# Side-chain swaps in a minibinder against a DUF2007 domain

A phenylalanine on a β-strand, followed by two leucines, was the most distinctive residue of the site studied on this target, a DUF2007 domain-containing protein from Acidimicrobiales. Polar loops and a short helical segment completed the site. All structures and effects on binding were computed rather than measured.

Target sequence: MGWFARRKAAGVEHEEHEEPVVIDLGLQKGFEVEYQVSRLHELGLEVFLLAQSENPRLGDLFPKHCRLYVPPADVPRVRAELEAVGLL

Starting minibinder, 92 residues: QLSFEAAVAIQIYAEAIRALLGSPDFEEAFDRSDFLRFYLESKGFQIEFRESAIRAALSAKDPEEIARILFRDQLGDESDLRRIVALVRAEQ

Structure prediction before any mutation:
């Protein structure tokens, strides 16, 4: 049973969600972005971070291309928070 | 709550299919899929990109067939697959 099936069975809402908006953060230190994502979660902002490096074998010490998936309604707040800390 | 997390996963799967369709050869396609698998597994996704599946996907050239090859065991129903395919086809 895959991730989708477990998530859908565990409490699936009957509403379709709007397509997430992608905020492209560019090359960032992955741990710095992960820290800020944790802060956003503490504020109740539902975001998902995808951090990709050219070579995953190099680990977390190298910059990664970071994209943040954000619910459309939260985009203004998330952008403001990211600008305040210099990630935008 | 299928809502946000499922919507993100659907977008990521569509991005994976687009990356495979844009790959010039097996080596690039495999490296992209392996990177994505590694990252997504760290976030709790169970995605498996076997070499044989990547080869089959590259040969298929059809987004729906690719989605079935790569994500068959991950999808809960056909509506998720159709949403993934629709996103792939809506690109450029």
């Amino acid at each position: 049973m895959g991730w989708f099936a477990r998530r859908k069975a565990a409490g699936v809402e009957h509403e379709e969600h709007e397509e997430p908006v992608v905020i492209d953060l560019g090359l960032q230190k992955g741990f710095e972005v992960e820290y800020q994502v944790s802060r956003l979660h503490e504020l109740g902002l539902e975001v998902f971070l995808l951090a990709q490096s050219e070579n995953p074998r190099l680990g977390d010490l190298f910059p990664k291309h970071c994209r943040l998936y954000v619910p459309p309604a939260d985009v203004p707040r998330v952008r403001a928070e990211l600008e305040a800390v210099g990630l935008l | 709550q299928l809502s946000f997390e499922a919507a993100v996963a659907i977008q990521i799967y569509a991005e994976a299919i687009r990356a495979l369709l844009g790959s010039p050869d097996f080596e690039e396609a495999f490296d992209r899929s392996d990177f994505l698998r590694f990252y997504l597994e760290s976030k709790g996704f169970q995605i498996e990109f076997r070499e044989s599946a990547i080869r089959a996907a590259l040969s298929a050239k059809d987004p729906e067939e690719i989605a079935r090859i790569l994500f068959r065991d991950q999808l809960g129903d056909e509506s998720d697959l159709r949403r993934i395919v629709a996103l792939v086809r809506a690109e450029q």

Each trial changed the binder and was compared with the parent, the best design up to that point.

## 1. L2H, E15K, Y39R and Q74P

These swaps, in the N-terminal loop and helices 1, 2 and 4, gave a poorer predicted binder. They added positive charge and put a proline into a helix. Neither the variant nor the starting design could be placed reliably on the target, so contacts offered no explanation. The start remained the parent.

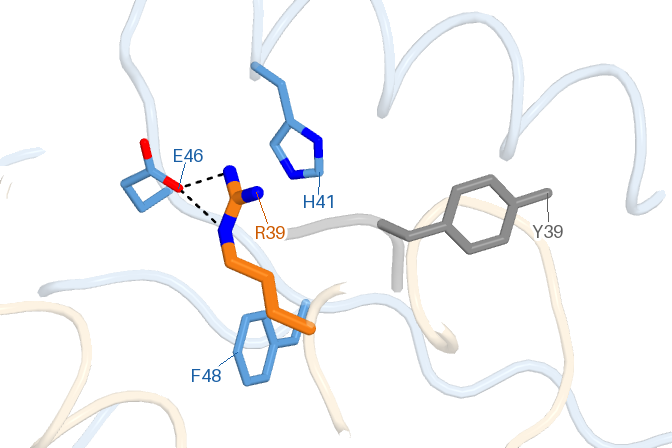
Y39R near target H41, E46 and F48, with the old binder laid onto the new pose; the old side chain is gray, the new one orange and target residues blue. Dashes in these pictures mark polar contacts in a single prediction; the text follows the consensus of the predictions, so the two can differ.

## 2. V8Y

Predicted affinity was lower with V8Y in helix 1, and the swap was dropped. A small branched side chain became a large aromatic one, but the binding mode stayed too uncertain to show why this mattered.

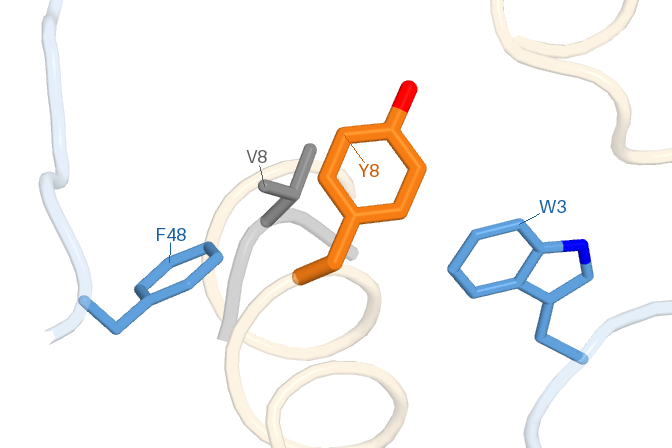
V8Y near target W3 and F48, with the old binder laid onto the new pose.

## 3. F4Y, Y13M, Q46N and D73V

This set, spanning helix 1, a loop and helix 4, was inferior by the score. Again no dependable complex emerged, and no single swap could be blamed. The parent was unchanged.

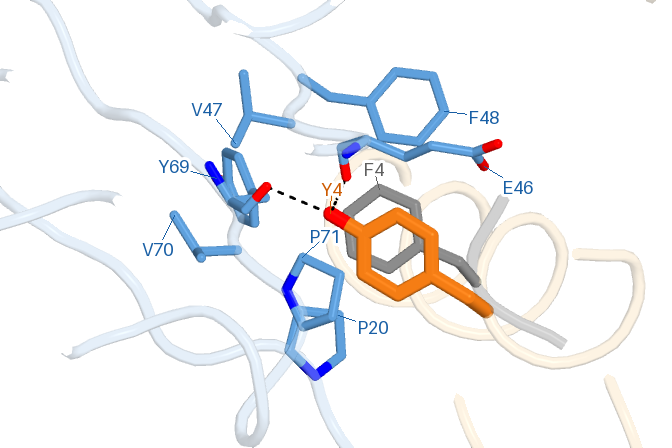
F4Y with target P20, E46, V47, F48, Y69, V70 and P71.

## 4. F35E

F35E, in helix 2, was expected to enhance affinity greatly. The binder now adopted a well-defined position, in which the glutamate hydrogen-bonded to the backbone and side chain of target S53 and rested against P56. A carboxylate can accept bonds from such a polar loop, whereas a phenyl ring cannot, so it probably helped fix the orientation of the binder. This variant became the parent.

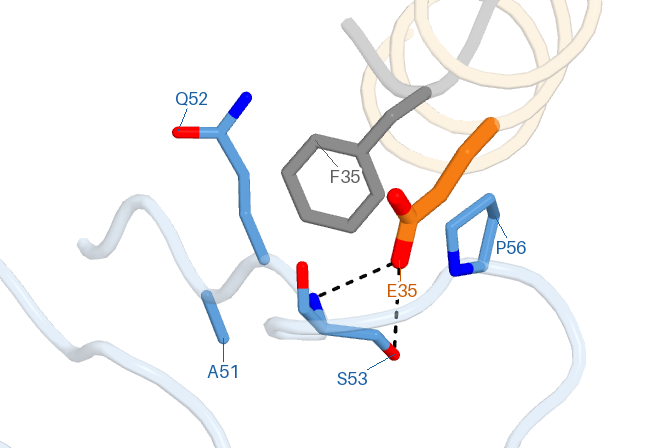
F35E with target A51, Q52, S53 and P56.

## 5. K43N

The parent carrying K43N, in helix 2, was expected to be a weaker binder. The lysine had formed a salt bridge with target E34 while touching F48, and the shorter, neutral asparagine kept only the F48 contact. Binder Y39 also lost its hydrogen bond to the backbone of target L49. New salt bridges, from binder E5 to target R7 and binder E35 to target K64, apparently did not compensate. The lysine was retained.

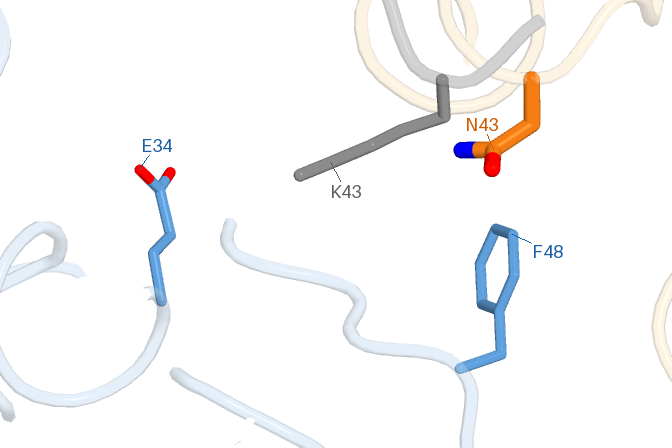
K43N with target E34 and F48.

## 6. I12V, Y13A, E35I and L75M

Predicted affinity fell sharply with these swaps in helix 1, helix 2 and a loop, and they were discarded. The defined binding mode disappeared. In the parent, I12 had touched target F48, while Y13 and L75 had touched target F4. Isoleucine at position 35 could not reproduce the glutamate's hydrogen bonds to target S53, a likely cause given trial 4, although the smaller side chains at 12 and 13 may have contributed.

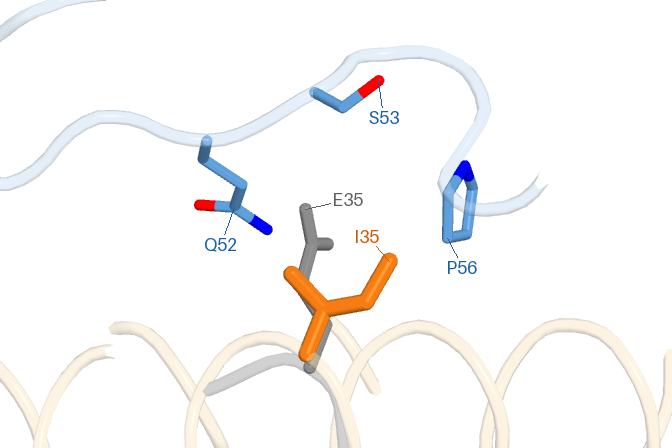
E35I with target Q52, S53 and P56.

## 7. F4L, E5H, A6S and F45Y

Three swaps at the start of helix 1 and one in a loop produced a much poorer predicted binder, which was rejected. Its placement on the target was no longer reliable. Binder F4 had lain among target E46, V47, F48, Y69, V70 and P71, a broad surface that leucine would probably cover less well. Binder E5 had paired with target R6, A6 had touched target R7, and F45 had met target W3 and F48. With all of these altered together, the loss could not be assigned to one.

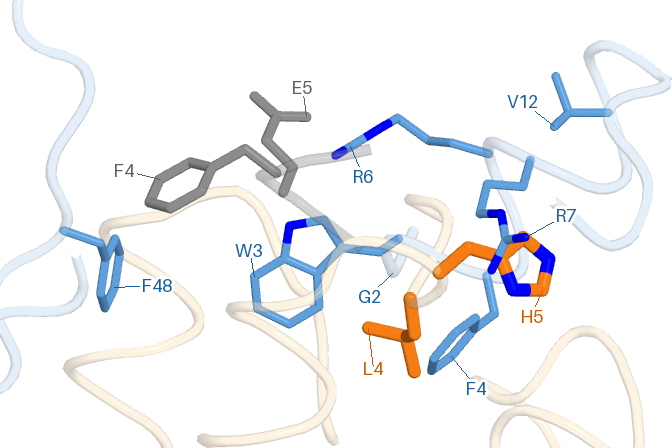
F4L and E5H near target G2, W3, F4, R6, R7, V12 and F48, with the variant laid onto the earlier design's pose.

## 8. A7R, I12M, Y39S and L40M

With two swaps each in helices 1 and 2, the variant was superior by the score. Alanine 7 had touched target H17 and P20. Arginine kept these contacts and added a hydrogen bond to the backbone of E18 and a salt bridge with E19, a good chemical match for this acidic loop. Methionine 12 extended the isoleucine's contact with target F48 to L50 and Y69.

Helix 2 gave up contact. Binder Y39 had covered target L49 to A51 and bonded to the L49 backbone, whereas serine only grazed L49. M40 likewise sat more loosely against target F48 than leucine had. The gains in helix 1 plausibly outweighed these losses, though no swap was isolated. All four were carried forward.

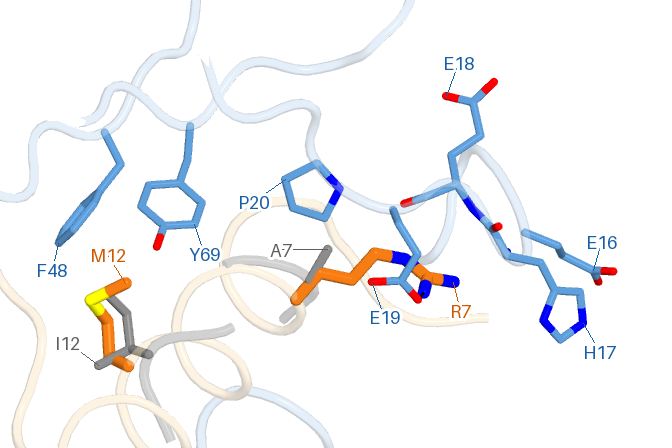
A7R and I12M with target E16, H17, E18, E19, P20, F48 and Y69.

## 9. K43N

Repeated on the new parent, K43N was expected to enhance affinity. Here the lysine had no salt bridge with target E34, and instead touched F48 and L49 and bonded to the L49 backbone. Asparagine preserved that bond and the F48 contact. Elsewhere, binder F4 and E5 gained contact with target F48 and binder V8 with P20, while binder F4 left Y69.

The contrast with trial 5 suggested that context decided the result. With no ion pair to lose, a compact amide could serve the strand edge, perhaps helped by the room that Y39S had opened one helical turn away. The swap was adopted.

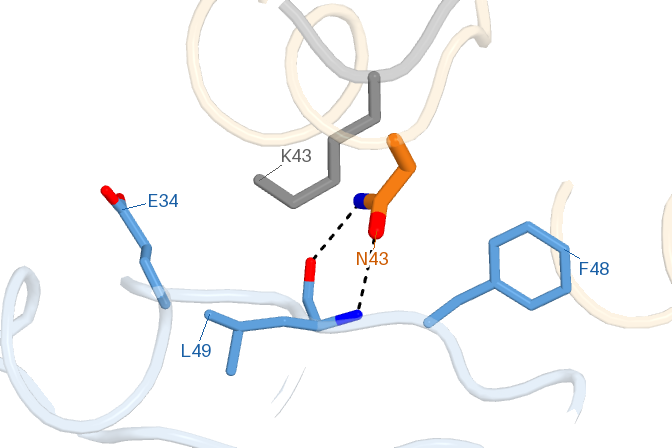
K43N with target E34, F48 and L49.

## 10. L2A, F4W, G44N and Q46R

A far weaker binder was predicted from F4W in helix 1 combined with these three loop swaps, and the parent stood. Tryptophan occupied much the same site as phenylalanine, adding target Y69 and a hydrogen bond to the E46 backbone. Binder position 2 shifted from target K8 to G11, positions 44 and 46 stayed near target W3, and binder E5 lost target F48. These modest changes did not explain so large a drop.

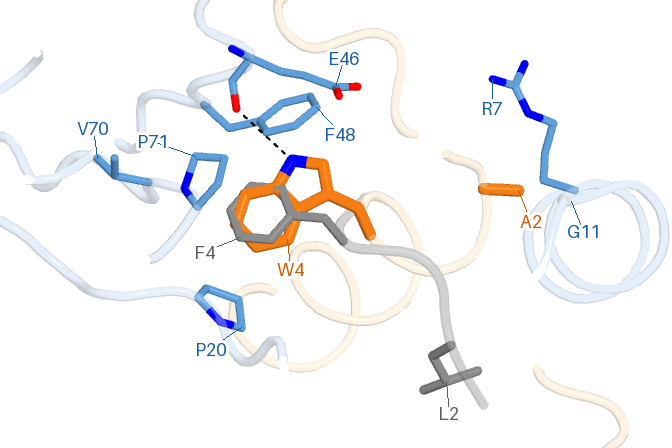
F4W and L2A with target R7, G11, P20, E46, F48, V70 and P71.

## 11. L36W

L36W, in helix 2, was expected to reduce affinity severely and was not kept. Leucine had only brushed target L50 and Q52, whereas tryptophan pressed against both. However, binder E15 lost contact with target L50, and binder E5 came close to the like-charged target E46. The bulky ring may have displaced helix 1, at a cost that a new bond from binder R7 to the target E16 backbone did not repay.

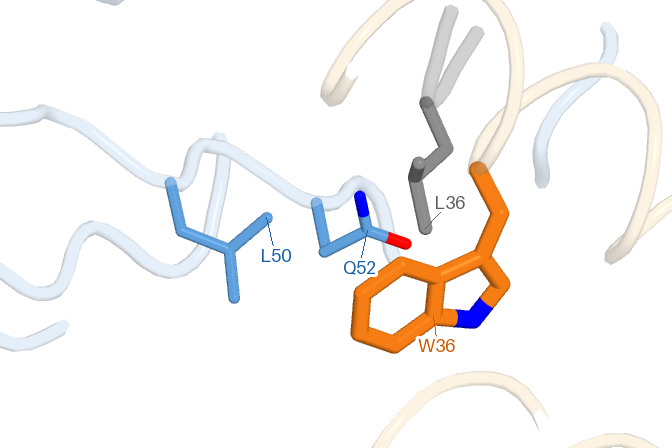
L36W with target L50 and Q52.

## 12. M12L

Leucine in place of M12, in helix 1, made a poorer predicted binder, so methionine stayed. Both side chains touched target L50 and Y69, leaving the difference unexplained by contacts. The flexible, unbranched methionine may simply have fitted that surface more closely.

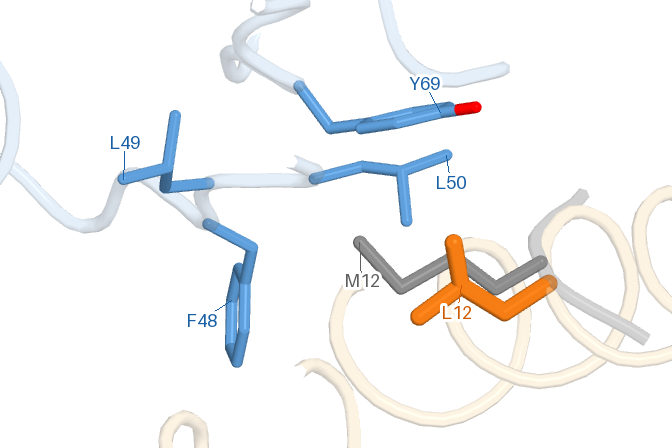
M12L with target F48, L49, L50 and Y69.

## 13. S3T

Predicted affinity was essentially unchanged by S3T in the N-terminal loop. Serine had no consistent partner, and threonine added only a contact with target G11, apparently too peripheral to matter. The parent was retained.

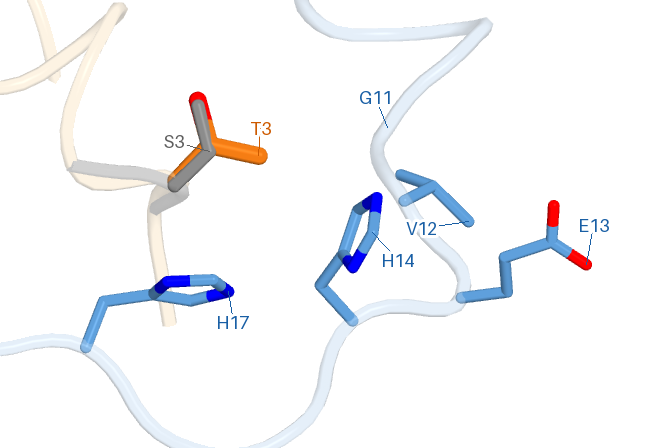
S3T with target G11, V12, E13, H14 and H17.

## 14. A6I, Q11F, R32L and L36Y

These swaps in helices 1 and 2 were together inferior by the score and were set aside. Isoleucine 6 met target R7 and K8, where alanine had met target F4. Phenylalanine 11 spread from target Y69 to E19 and P20, and tyrosine 36 lay against target L50 and hydrogen-bonded to Q52.

Meanwhile, leucine 32 could not replace the arginine's hydrogen bonds to the backbone of target S53 and E54, and binder R7 lost its salt bridge with target E19. Trading polar interactions for bulk was probably unfavorable, though the individual effects were not separated.

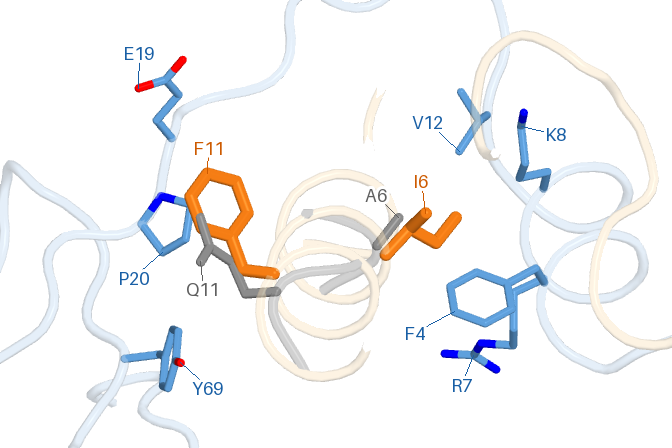
Q11F and A6I with target F4, R7, K8, V12, E19, P20 and Y69.

## 15. Q11I

On its own, Q11I in helix 1 was expected to reduce affinity. Isoleucine kept the glutamine's contact with target Y69 and added P20, so no lost contact accounted for the result. A hydrophobic side chain may have been ill suited to a position near the target's acidic loop. Glutamine was kept.

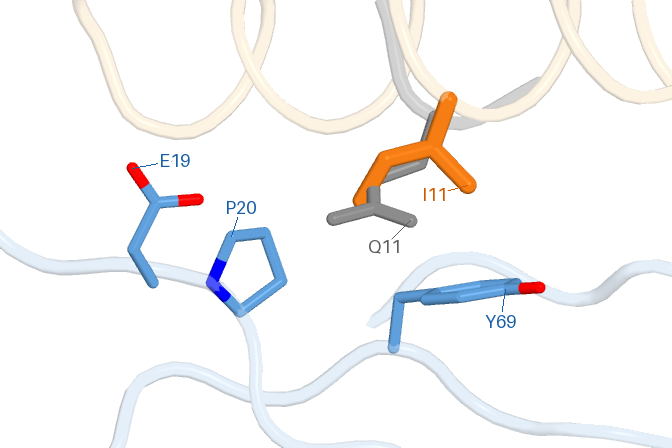
Q11I with target E19, P20 and Y69.

## 16. Q11N

Q11N left predicted affinity about level. The shorter amide still touched target Y69. Binder D73 gained a backbone hydrogen bond with target G2, while binder R32 lost its bond to the target E54 backbone. Together with trial 15, this suggested that polarity mattered more than length at position 11. The parent was not replaced.

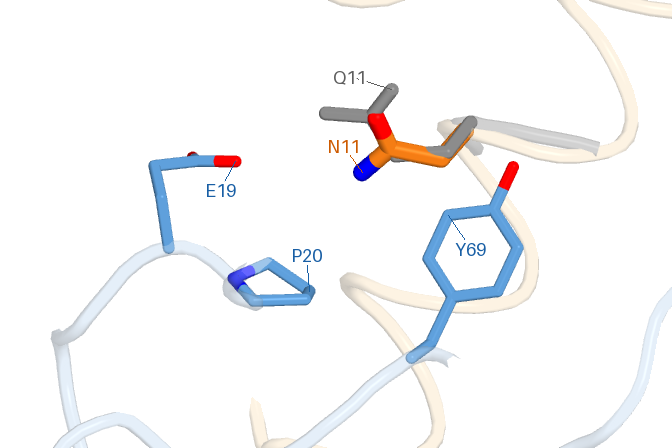
Q11N with target E19, P20 and Y69.

## The resulting design

The best design came from trial 9 and carried A7R, I12M, F35E, Y39S, L40M and K43N. It was a far better predicted binder than the start, with a confidently modelled interface.

Final sequence: QLSFEARVAIQMYAEAIRALLGSPDFEEAFDRSDELRFSMESNGFQIEFRESAIRAALSAKDPEEIARILFRDQLGDESDLRRIVALVRAEQ

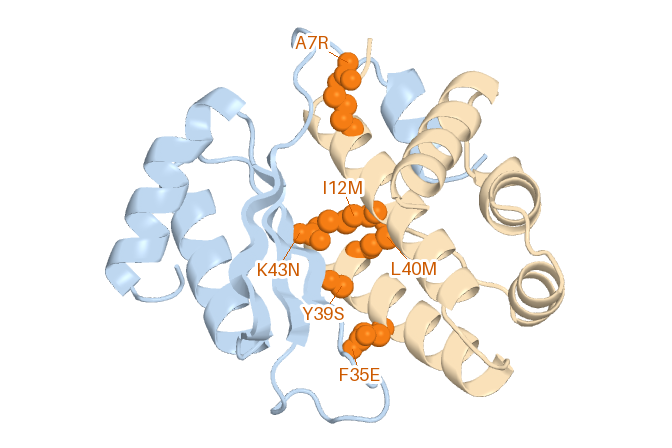
The whole final complex, with the target pale blue, the binder pale orange and side chains that differ from the start as orange spheres.

## What the target wants from a binder

The predictions favored a nonpolar core over the target's strands, bordered by specific polar interactions. Binder F4, V8, M12 and F45 covered the surface around target P20, F48, L50 and Y69, with methionine preferred to leucine at position 12. Binder A9, I10, Y13 and L75 gathered around target F4.

The best-supported polar choice was glutamate at binder position 35, which bonded to target S53 and paired with K64. Binder R32 held the backbone of the same loop. Serine 39 and asparagine 43 bonded to the strand backbone at target A51 and L49, although asparagine was favored only in the parent whose lysine had no salt bridge to lose. Position 11 suited a polar amide. Around the rim, binder R7 paired with target E19, and acidic binder residues met basic ones on the target: E5 with R7, E15 with R67, E27 and D31 with R57, and D77 and D80 with K8.

The predictions disfavored tryptophan at position 36, isoleucine at 11 and a hydrophobic residue at 35. Replacing binder F4 or R32 also accompanied lower predicted affinity, but only in combination with other swaps. Added contact area alone was a poor guide, and side chains that matched the local polarity and space generally fared better.